# Mutating a minibinder against a SnoaL-like protein

The starting design was a helical minibinder of 64 residues, set against a SnoaL-like domain-containing protein from Streptosporangiaceae.

Target sequence: MPDVVDRLVDAMNAHDLDAVMRCYRPDAVLVGPEMESADPEEIASYFLQMWQGFPDLHVTLWEKLADGDSVAVELLATGTNTGPYLVVGGDVLEATGRIVHTRCSWFFTVADGLVASHRAYYDQLQIYAQLGLRLPLSFDPS

Starting design: SVKELAKKDLTKEELEEVLSSEAFFEIFAYNYQFLKVYFKNVKGYSDKEVAKKAYKKFLKEINK

Here is the predicted structure of the unmutated complex.
């Protein structure tokens, strides 16, 4: 049987919410740039929101390193913004049709064969630029 | 809009706290939008139930 990280990647690429959630412990913590949660239904809502924005979201695993219960992966996330995408701050970007390619790092801890923690790192600035969002880069003197 | 839903679905005290700064509103609004996808659209929660859940999560985040 593939390890839980490989199963998680396969489930995410299948867009199979039940399979994704079976990879997590009931008390697992997900931490990303946009939110963190230890509630399984909140985590499910986060994945559904992501797939709404990118119905073709695909994760390509580049590297995986394991040491004891710790697993680190490097991956490429790709998708086409054909649905409503949720931006930090709560705005919804209507479908742009633009393609996103972003490198991600994921760090996991595994307990009893399931994900106990999942920390995701990626460059939101890169994603927003690829989607055509302009950043309000201004100095706000106090 | 999320602000109009907050005005409808939160108590006066909750709303004052959420609207006390732009940063606080942004936390609440993001939480509302992402929680809505599962809780309203799959589990059938009302707008008010999602707003209360987003408020509860907002409280946890500002008290860290």
């Amino acid at each position: 049987m593939p390890d839980v990280v490989d199963r998680l990647v396969d489930a995410m690429n299948a867009h199979d919410l039940d399979a994704v959630m079976r990879c997590y412990r009931p008390d697992a913590v997900l931490v990303g740039p946009e939110m963190e949660s230890a509630d399984p239904e909140e985590i499910a809502s986060y994945f559904l929101q992501m797939w709404q924005g990118f119905p073709d979201l695909h994760v390509t695993l580049w590297e995986k390193l394991a040491d004891g219960d710790s697993v680190a992966v490097e991956l490429l996330a790709t998708g086409t913004n054909t649905g409503p995408y949720l931006v930090v701050g709560g705005d919804v970007l209507e479908a742009t049709g633009r393609i996103v390619h972003t490198r991600c790092s994921w760090f996991f801890t595994v307990a009893d064969g399931l994900v106990a923690s999942h920390r995701a790192y990626y460059d939101q600035l890169q994603i927003y630029a690829q989607l055509g969002l302009r950043l309000p880069l201004s100095f706000d003197p106090s | 809009s999320v602000k109009e839903l907050a005005k409808k679905d939160l108590t006066k005290e909750e709303l004052e706290e959420v609207l006390s700064s732009e940063a606080f509103f942004e936390i609440f609004a993001y939480n509302y939008q992402f929680l809505k996808v599962y809780f309203k659209n799959v589990k059938g929660y009302s707008d008010k139930e999602v707003a209360k859940k987003a408020y509860k999560k907002f409280l946890k985040e500002i008290n860290k």

Helix 3 of the binder made most of the contacts. Its E26, Y30 and Q33 lay on a target patch spanning L86 to V92, with Y30 also reaching target E34 and M35. Binder F34, L35, V37, Y38 and F39 met the target helix around S45, while lysines further along the chain paired with nearby target carboxylates.

All structures and effects on binding described here were computed, with a model judging each interface, and none was measured. Each trial was built on the current lead, initially the starting design, and compared with it. Mutations always refer to the binder.

## Trial 1

Y30->F + F34->L gave a large predicted loss. Binder Y30 had spanned target E34, M35 and the L86 patch, while F34 rested on target M35, E42, S45 and Y46. Both replacements stayed hydrophobic, one dropping a hydroxyl and the other a ring. The variant could not be placed reliably, so the cause remained unclear.

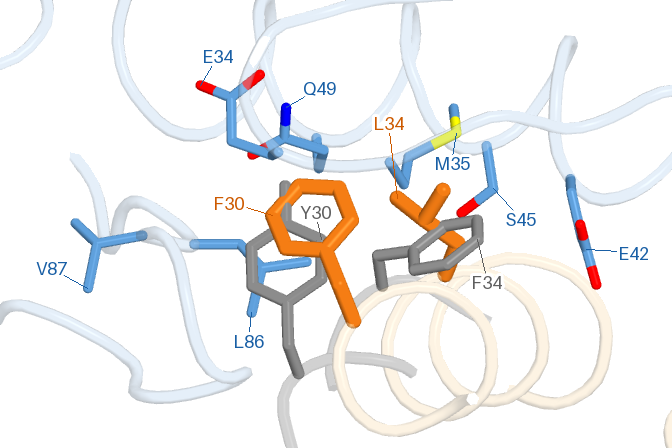
Y30->F + F34->L near target E34, M35, S45 and L86, with old side chains gray, new ones orange and target residues blue. Dashes in these pictures mark polar contacts in a single prediction; a bond that most other predictions lack is treated as absent in the text.

## Trial 2

Y30->L + F34->W + L35->Q was predicted to be severely damaging, and no dependable binding arrangement emerged. Tryptophan may have been too bulky beside target Y46, but the variant also lost the ring at binder position 30 and put a polar amide where L35 had leaned on target E42.

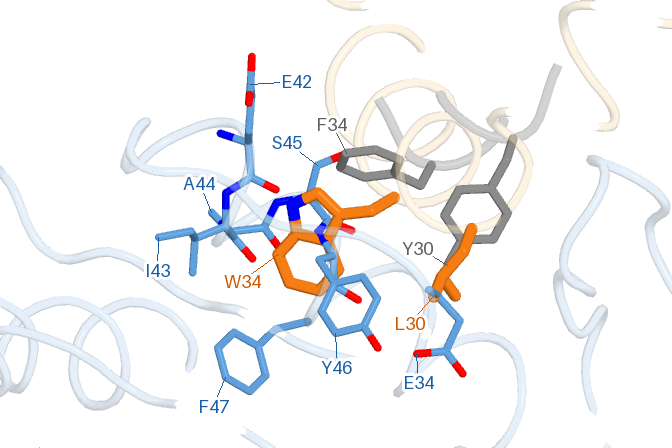
F34->W + Y30->L, overlaid on the earlier pose, near target E34, E42, S45 and Y46.

## Trial 3

With E26->L + Y30->A + F34->V, the modelled interaction became much weaker and its geometry uncertain. Binder E26 had touched target G89 and now lost its charge. Shrinking both aromatic residues plausibly left too little nonpolar surface to cover target M35, Y46 and L86.

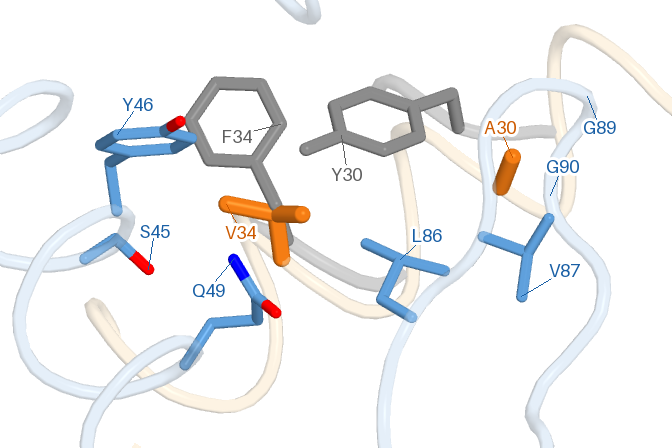
Y30->A + F34->V on the earlier pose, with target S45, Y46, L86 and V87.

## Trial 4

A large predicted loss followed Y30->F + Q33->N. Binder Q33 had lain against target L86 and V92, which asparagine, a carbon shorter, might struggle to reach. With no trustworthy placement, that effect could not be separated from removing the hydroxyl of binder Y30.

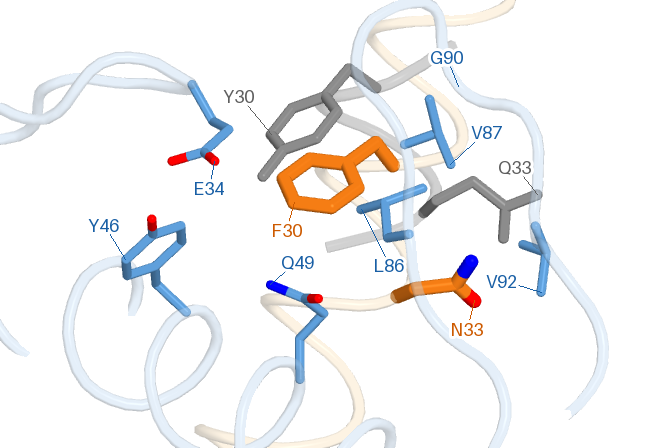
Y30->F + Q33->N, superimposed on the earlier pose, beside target E34, L86, V87 and V92.

## Trial 5

Y38->F + F39->I + K43->I was predicted to be highly damaging, and the model settled on no clear complex. Binder Y38 had contacted target E41, S45 and L48, F39 had rested on target E41 and E42, and K43 had formed a salt bridge with target E41. Removing a hydroxyl, a ring and a positive charge together may have suited this acidic stretch poorly.

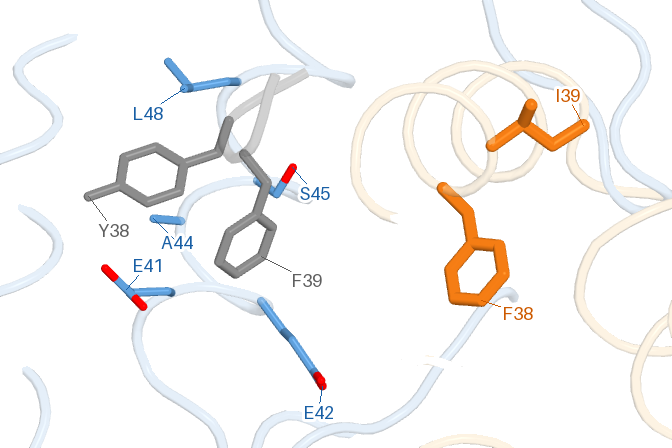
Y38->F + F39->I on the earlier pose, near target E41, E42, S45 and L48.

## Trial 6

E22->K + F34->L sharply weakened the modelled interaction, leaving the binder's position in doubt. Binder E22 had no stable contact with the target, so the contacts did not explain what reversing its charge might do. Leucine offered less surface to target M35 and Y46 than phenylalanine, but was not tested alone.

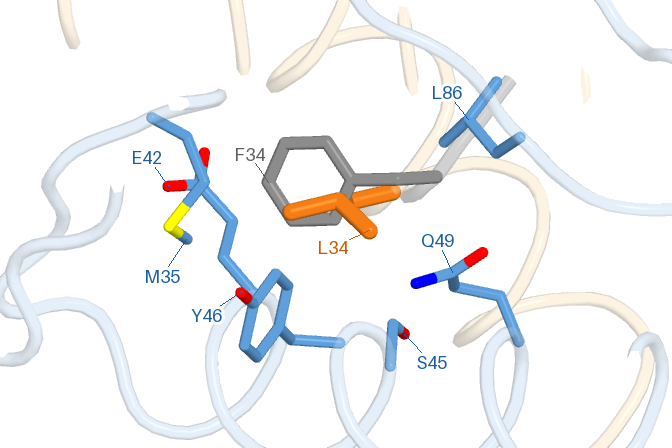
F34->L beside target M35, E42, S45 and Y46.

## Trial 7

The predicted loss from K53->I + K57->N was large, with no reliable docked structure. On helix 4, binder K53 had paired with target D39, while K57 paired with target E42 and hydrogen-bonded to the backbone of target E36. Neither replacement could form a salt bridge, which probably reduced the attraction to this acidic surface.

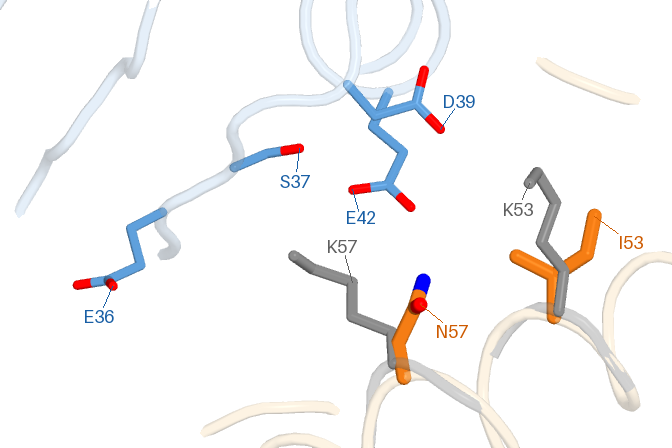
K57->N + K53->I, laid over the earlier pose, with target E36, S37, D39 and E42.

## Trial 8

Y30->A + F34->E made the modelled interaction far weaker, and the complex was poorly defined. Alanine removed the ring that had covered target L86 and V87. Glutamate brought a negative charge to a site bordered by target M35, Y46 and E42, where partial burial and repulsion were both plausible costs.

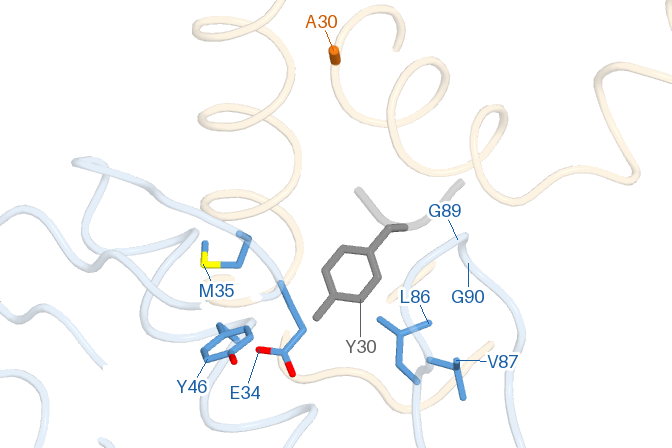
Y30->A on the earlier pose, near target E34, M35, L86 and V87.

## Trial 9

D9->Y + A23->E + F34->L gave a predicted gain and became the current lead. Binder L34 kept the packing on target M35, S45 and Y46 and the backbone hydrogen bond to S45, but no longer reached target E42. Binder Y30 lost contact with target M35, and K53 lost its salt bridge to target D39.

Binder positions 9 and 23 made no lasting target contact before or after, so the contacts did not explain the gain. Since F34->L had also appeared in the losses of trials 1 and 6, the accompanying mutations seemed to matter, perhaps through the binder's own fold.

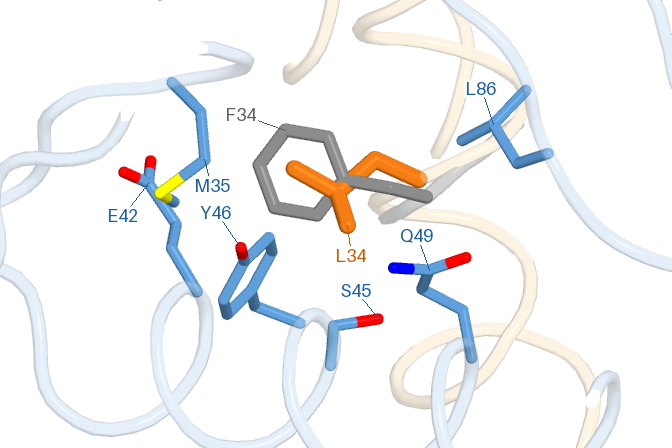
F34->L among target M35, E42, S45 and Y46.

## Trial 10

E26->D + A29->I + L35->F was predicted to be damaging. Binder D26 still touched target G89, I29 only grazed target G89 and G90 as alanine had, and F35 lay on target E42 as leucine had. The larger side chains thus found no new partners. Binder L34 gained target Q49 while Q33 lost target V92, suggesting a small, unhelpful rearrangement.

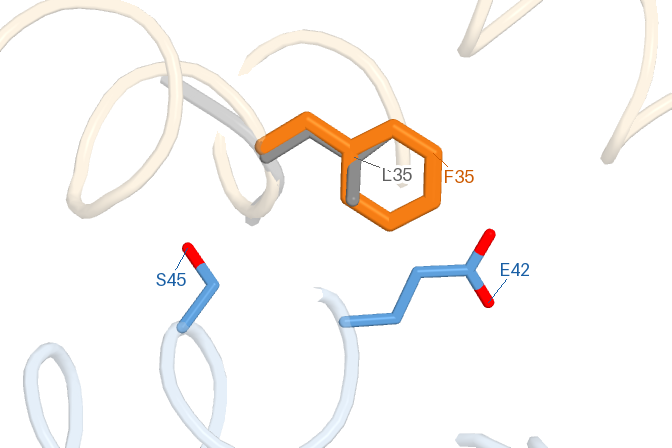
L35->F next to target E42 and S45.

## Trial 11

The modelled interaction weakened with E26->P + V37->T. Binder T37 kept valine's contact with target L48 and replaced packing on target Q49 with a hydrogen bond, while L34 lost its packing on target S45. Binder P26 still touched target G89, but proline may have strained helix 3. The new hydrogen bond was not enough to yield a predicted gain.

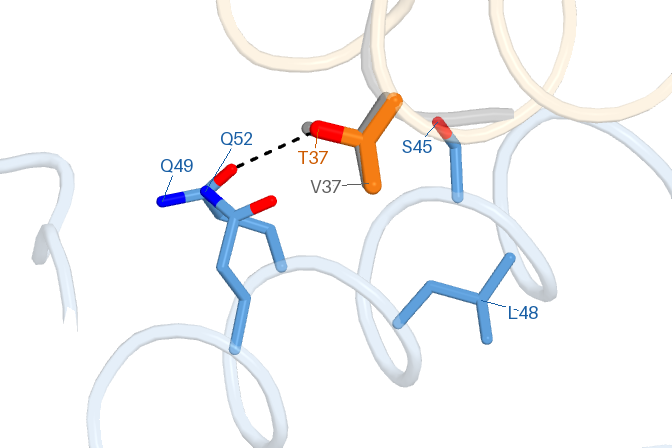
V37->T with target S45, L48, Q49 and Q52.

## Trial 12

Y30->K + L34->S + V42->L brought a large predicted loss and no credible placement. Binder V42 had only brushed target L48. The likelier cause was putting a charged lysine and a small polar serine where binder Y30 and L34 had covered target L86, V87, M35 and Y46.

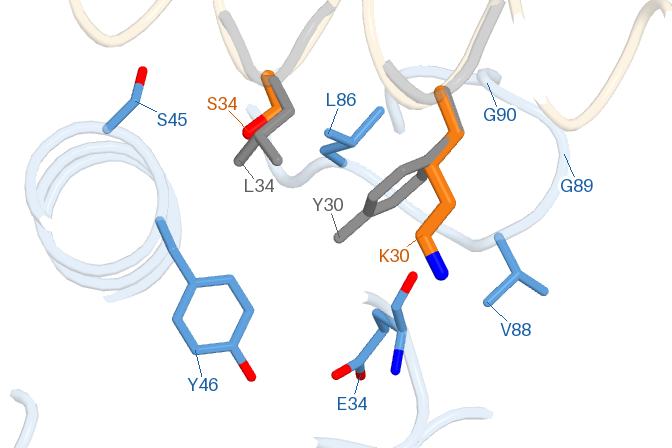
Y30->K + L34->S, overlaid on the earlier pose, near target E34, S45, Y46 and L86.

## Trial 13

Q33->S + L34->R + K57->E was predicted to be very damaging, and the binding mode was unresolved. Serine shortened the side chain lying on target L86 and V92, and arginine put a bulky charge beside target M35 and Y46. Binder K57's salt bridge to target E42 also became a potential repulsion. Any of these could have contributed.

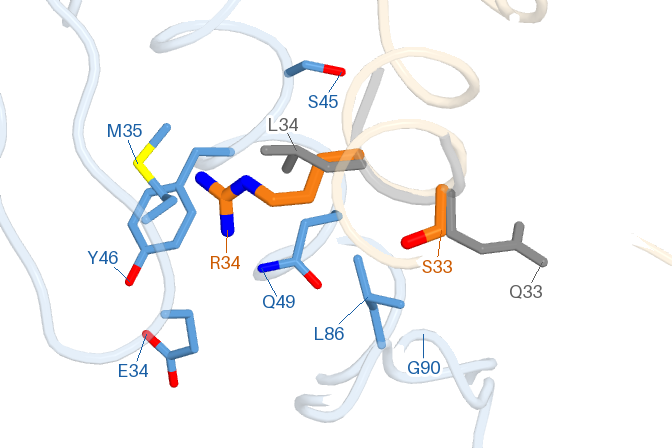
L34->R + Q33->S on the earlier pose, beside target M35, S45, Y46 and L86.

## Trial 14

For E26->I + Y30->F, the predicted loss was large. Yet binder I26 still touched target G89, and F30 kept tyrosine's contacts with target E34, L86, V87 and V88 while adding G90. The contacts did not account for the result. Losing glutamate's charge at binder position 26 was one possible cause.

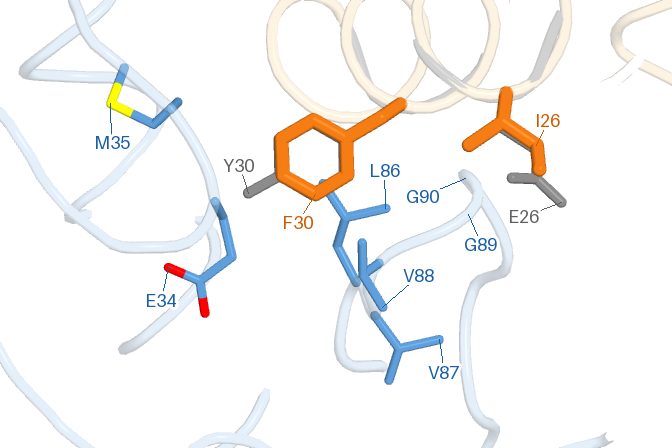
Y30->F + E26->I against target E34, L86, V88 and G89.

## Trial 15

Q33->E + L35->Q + F39->M left the modelled interaction much weaker. The binder shifted, bringing its L34 onto target L86, while E33 stayed on target L86 and V92. Binder Q35 gave up leucine's packing on target E42 and only skimmed E41 and S45, and M39 lost phenylalanine's hold on target E41. Looser packing and added negative charge near an acidic surface were plausible causes.

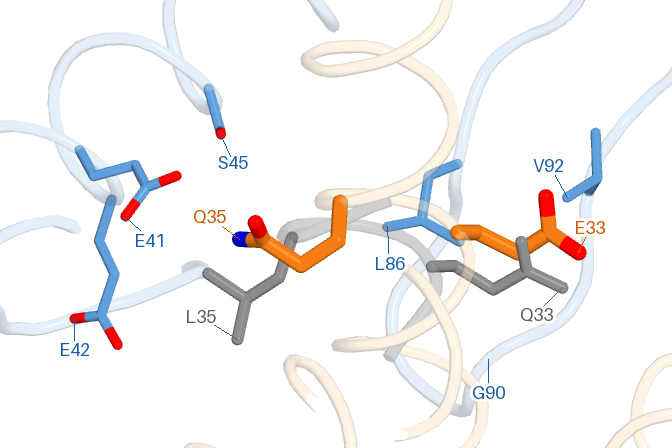
Q33->E + L35->Q with target E41, E42, L86 and V92.

## Trial 16

Y30->F + E61->D was predicted to be advantageous, and this variant became the current lead. Binder F30 retained target E34, L86, V87 and V88 and recovered M35, a largely nonpolar setting that could suit a ring without a hydroxyl. On helix 4, binder D61 lightly touched target E36, where glutamate had made no stable contact, and K60 took over from K57 in the salt bridge to target E42. Binder Y38 lost contact with target A44.

Neither mutation could be credited alone. Y30->F had accompanied large predicted losses in trials 1, 4 and 14, so any benefit appeared to depend on context.

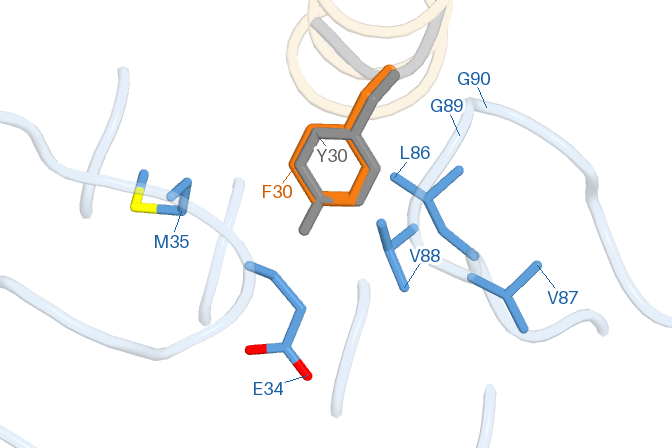
Y30->F against target E34, M35, L86, V87 and V88.

## Trial 17

L34->A + V37->A resulted in a predicted loss. Binder A34 kept target Y46 and the backbone hydrogen bond to target S45, but lost its packing on M35 and S45. Binder A37 still touched target L48 and Q49, while F30 lost target M35.

Elsewhere, binder L35 gained a backbone hydrogen bond to target S45, Y38 reached target L17, and K43 paired with target E41. These additions apparently did not make up for the thinner nonpolar packing.

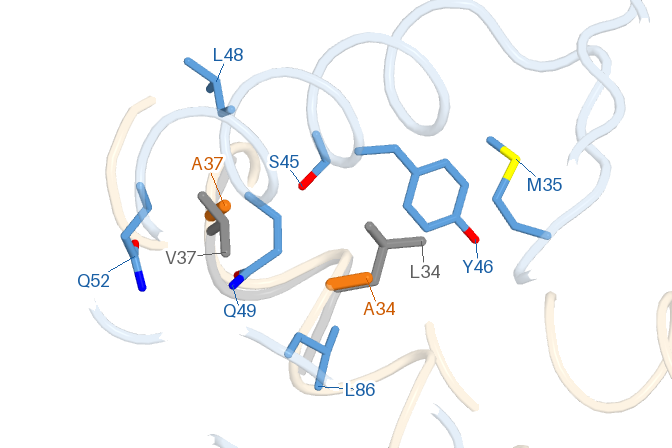
L34->A + V37->A near target M35, Y46, L48 and Q49.

## Trial 18

With L35->F + Y38->K, the modelled interaction was far weaker and no convincing complex formed. Binder L35 had rested on target E42, and Y38 on target E41, S45 and L48. Lysine might have paired with target E41, but lacked the ring's broad surface. L35->F had accompanied a milder predicted loss in trial 10, casting suspicion on the lysine without isolating it.

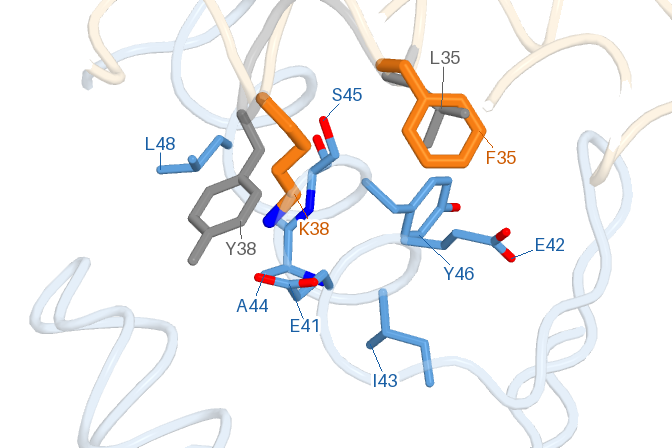
Y38->K + L35->F, superimposed on the earlier pose, with target E41, E42, S45 and L48.

## Trial 19

E26->Q + A29->Y + L34->Q was predicted to be strongly damaging. Binder Q26 stayed on target G89, and Y29 settled on target G90, which alanine had only grazed. Binder Q34 kept target M35, Y46 and the backbone hydrogen bond to S45, but lost its packing on S45, while Q33 lost target V92.

Binder F30 gained target G90, Y38 regained target A44, and L35 formed a backbone hydrogen bond to target S45. The contacts therefore explained little, though burying a polar amide beside target M35 and Y46 may have been costly.

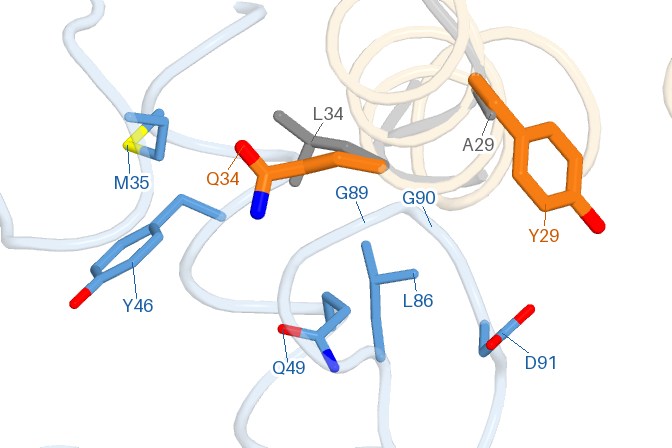
L34->Q + A29->Y near target M35, Y46, G89 and G90.

## The final design

The best design came from trial 16 and carried D9->Y + A23->E + Y30->F + F34->L + E61->D. It showed a large predicted gain over the start, and its interface was modelled with confidence.

Final sequence: SVKELAKKYLTKEELEEVLSSEEFFEIFAFNYQLLKVYFKNVKGYSDKEVAKKAYKKFLKDINK

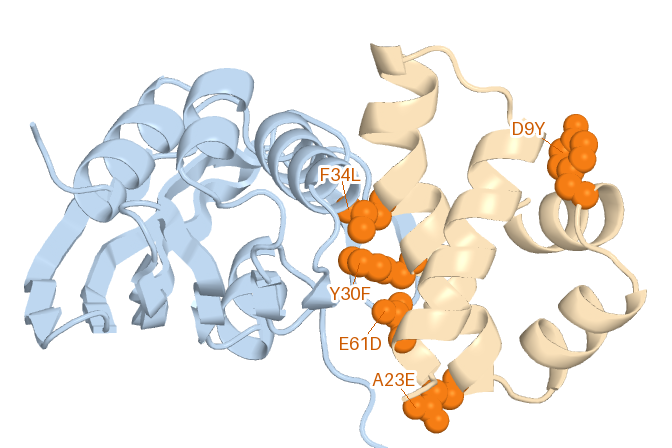
The final complex, with the target pale blue, the binder pale orange and side chains that differ from the start shown as orange spheres.

## What this target wants from a binder

The predictions favored a helix with nonpolar side chains at binder positions 30 and 34: an aromatic ring over target M35 and L86 to V88, and leucine against target M35, S45 and Y46. Both sat in the best design, although the same pair gave a large predicted loss without the other mutations.

Around them, the favored design kept binder E26 at target G89, Q33 on target L86 and V92, L35 on target E42, V37 on target L48 and Q49, and aromatic Y38 and F39 beside target E41. Backbone hydrogen bonds from binder positions 34 and 38 engaged target S45, and lysines K57 and K60 met the acidic edge at target E36 and E42.

The predictions argued against very small or charged residues at binder positions 30 and 34, polar ones at 34, 35 and 37, and removing the helix 4 lysines that faced the target. Every variant that replaced binder E26 or Q33 also fared worse. Because all mutations were tested in combination, these preferences were inferences, and extra contacts alone did not reliably signal a predicted gain.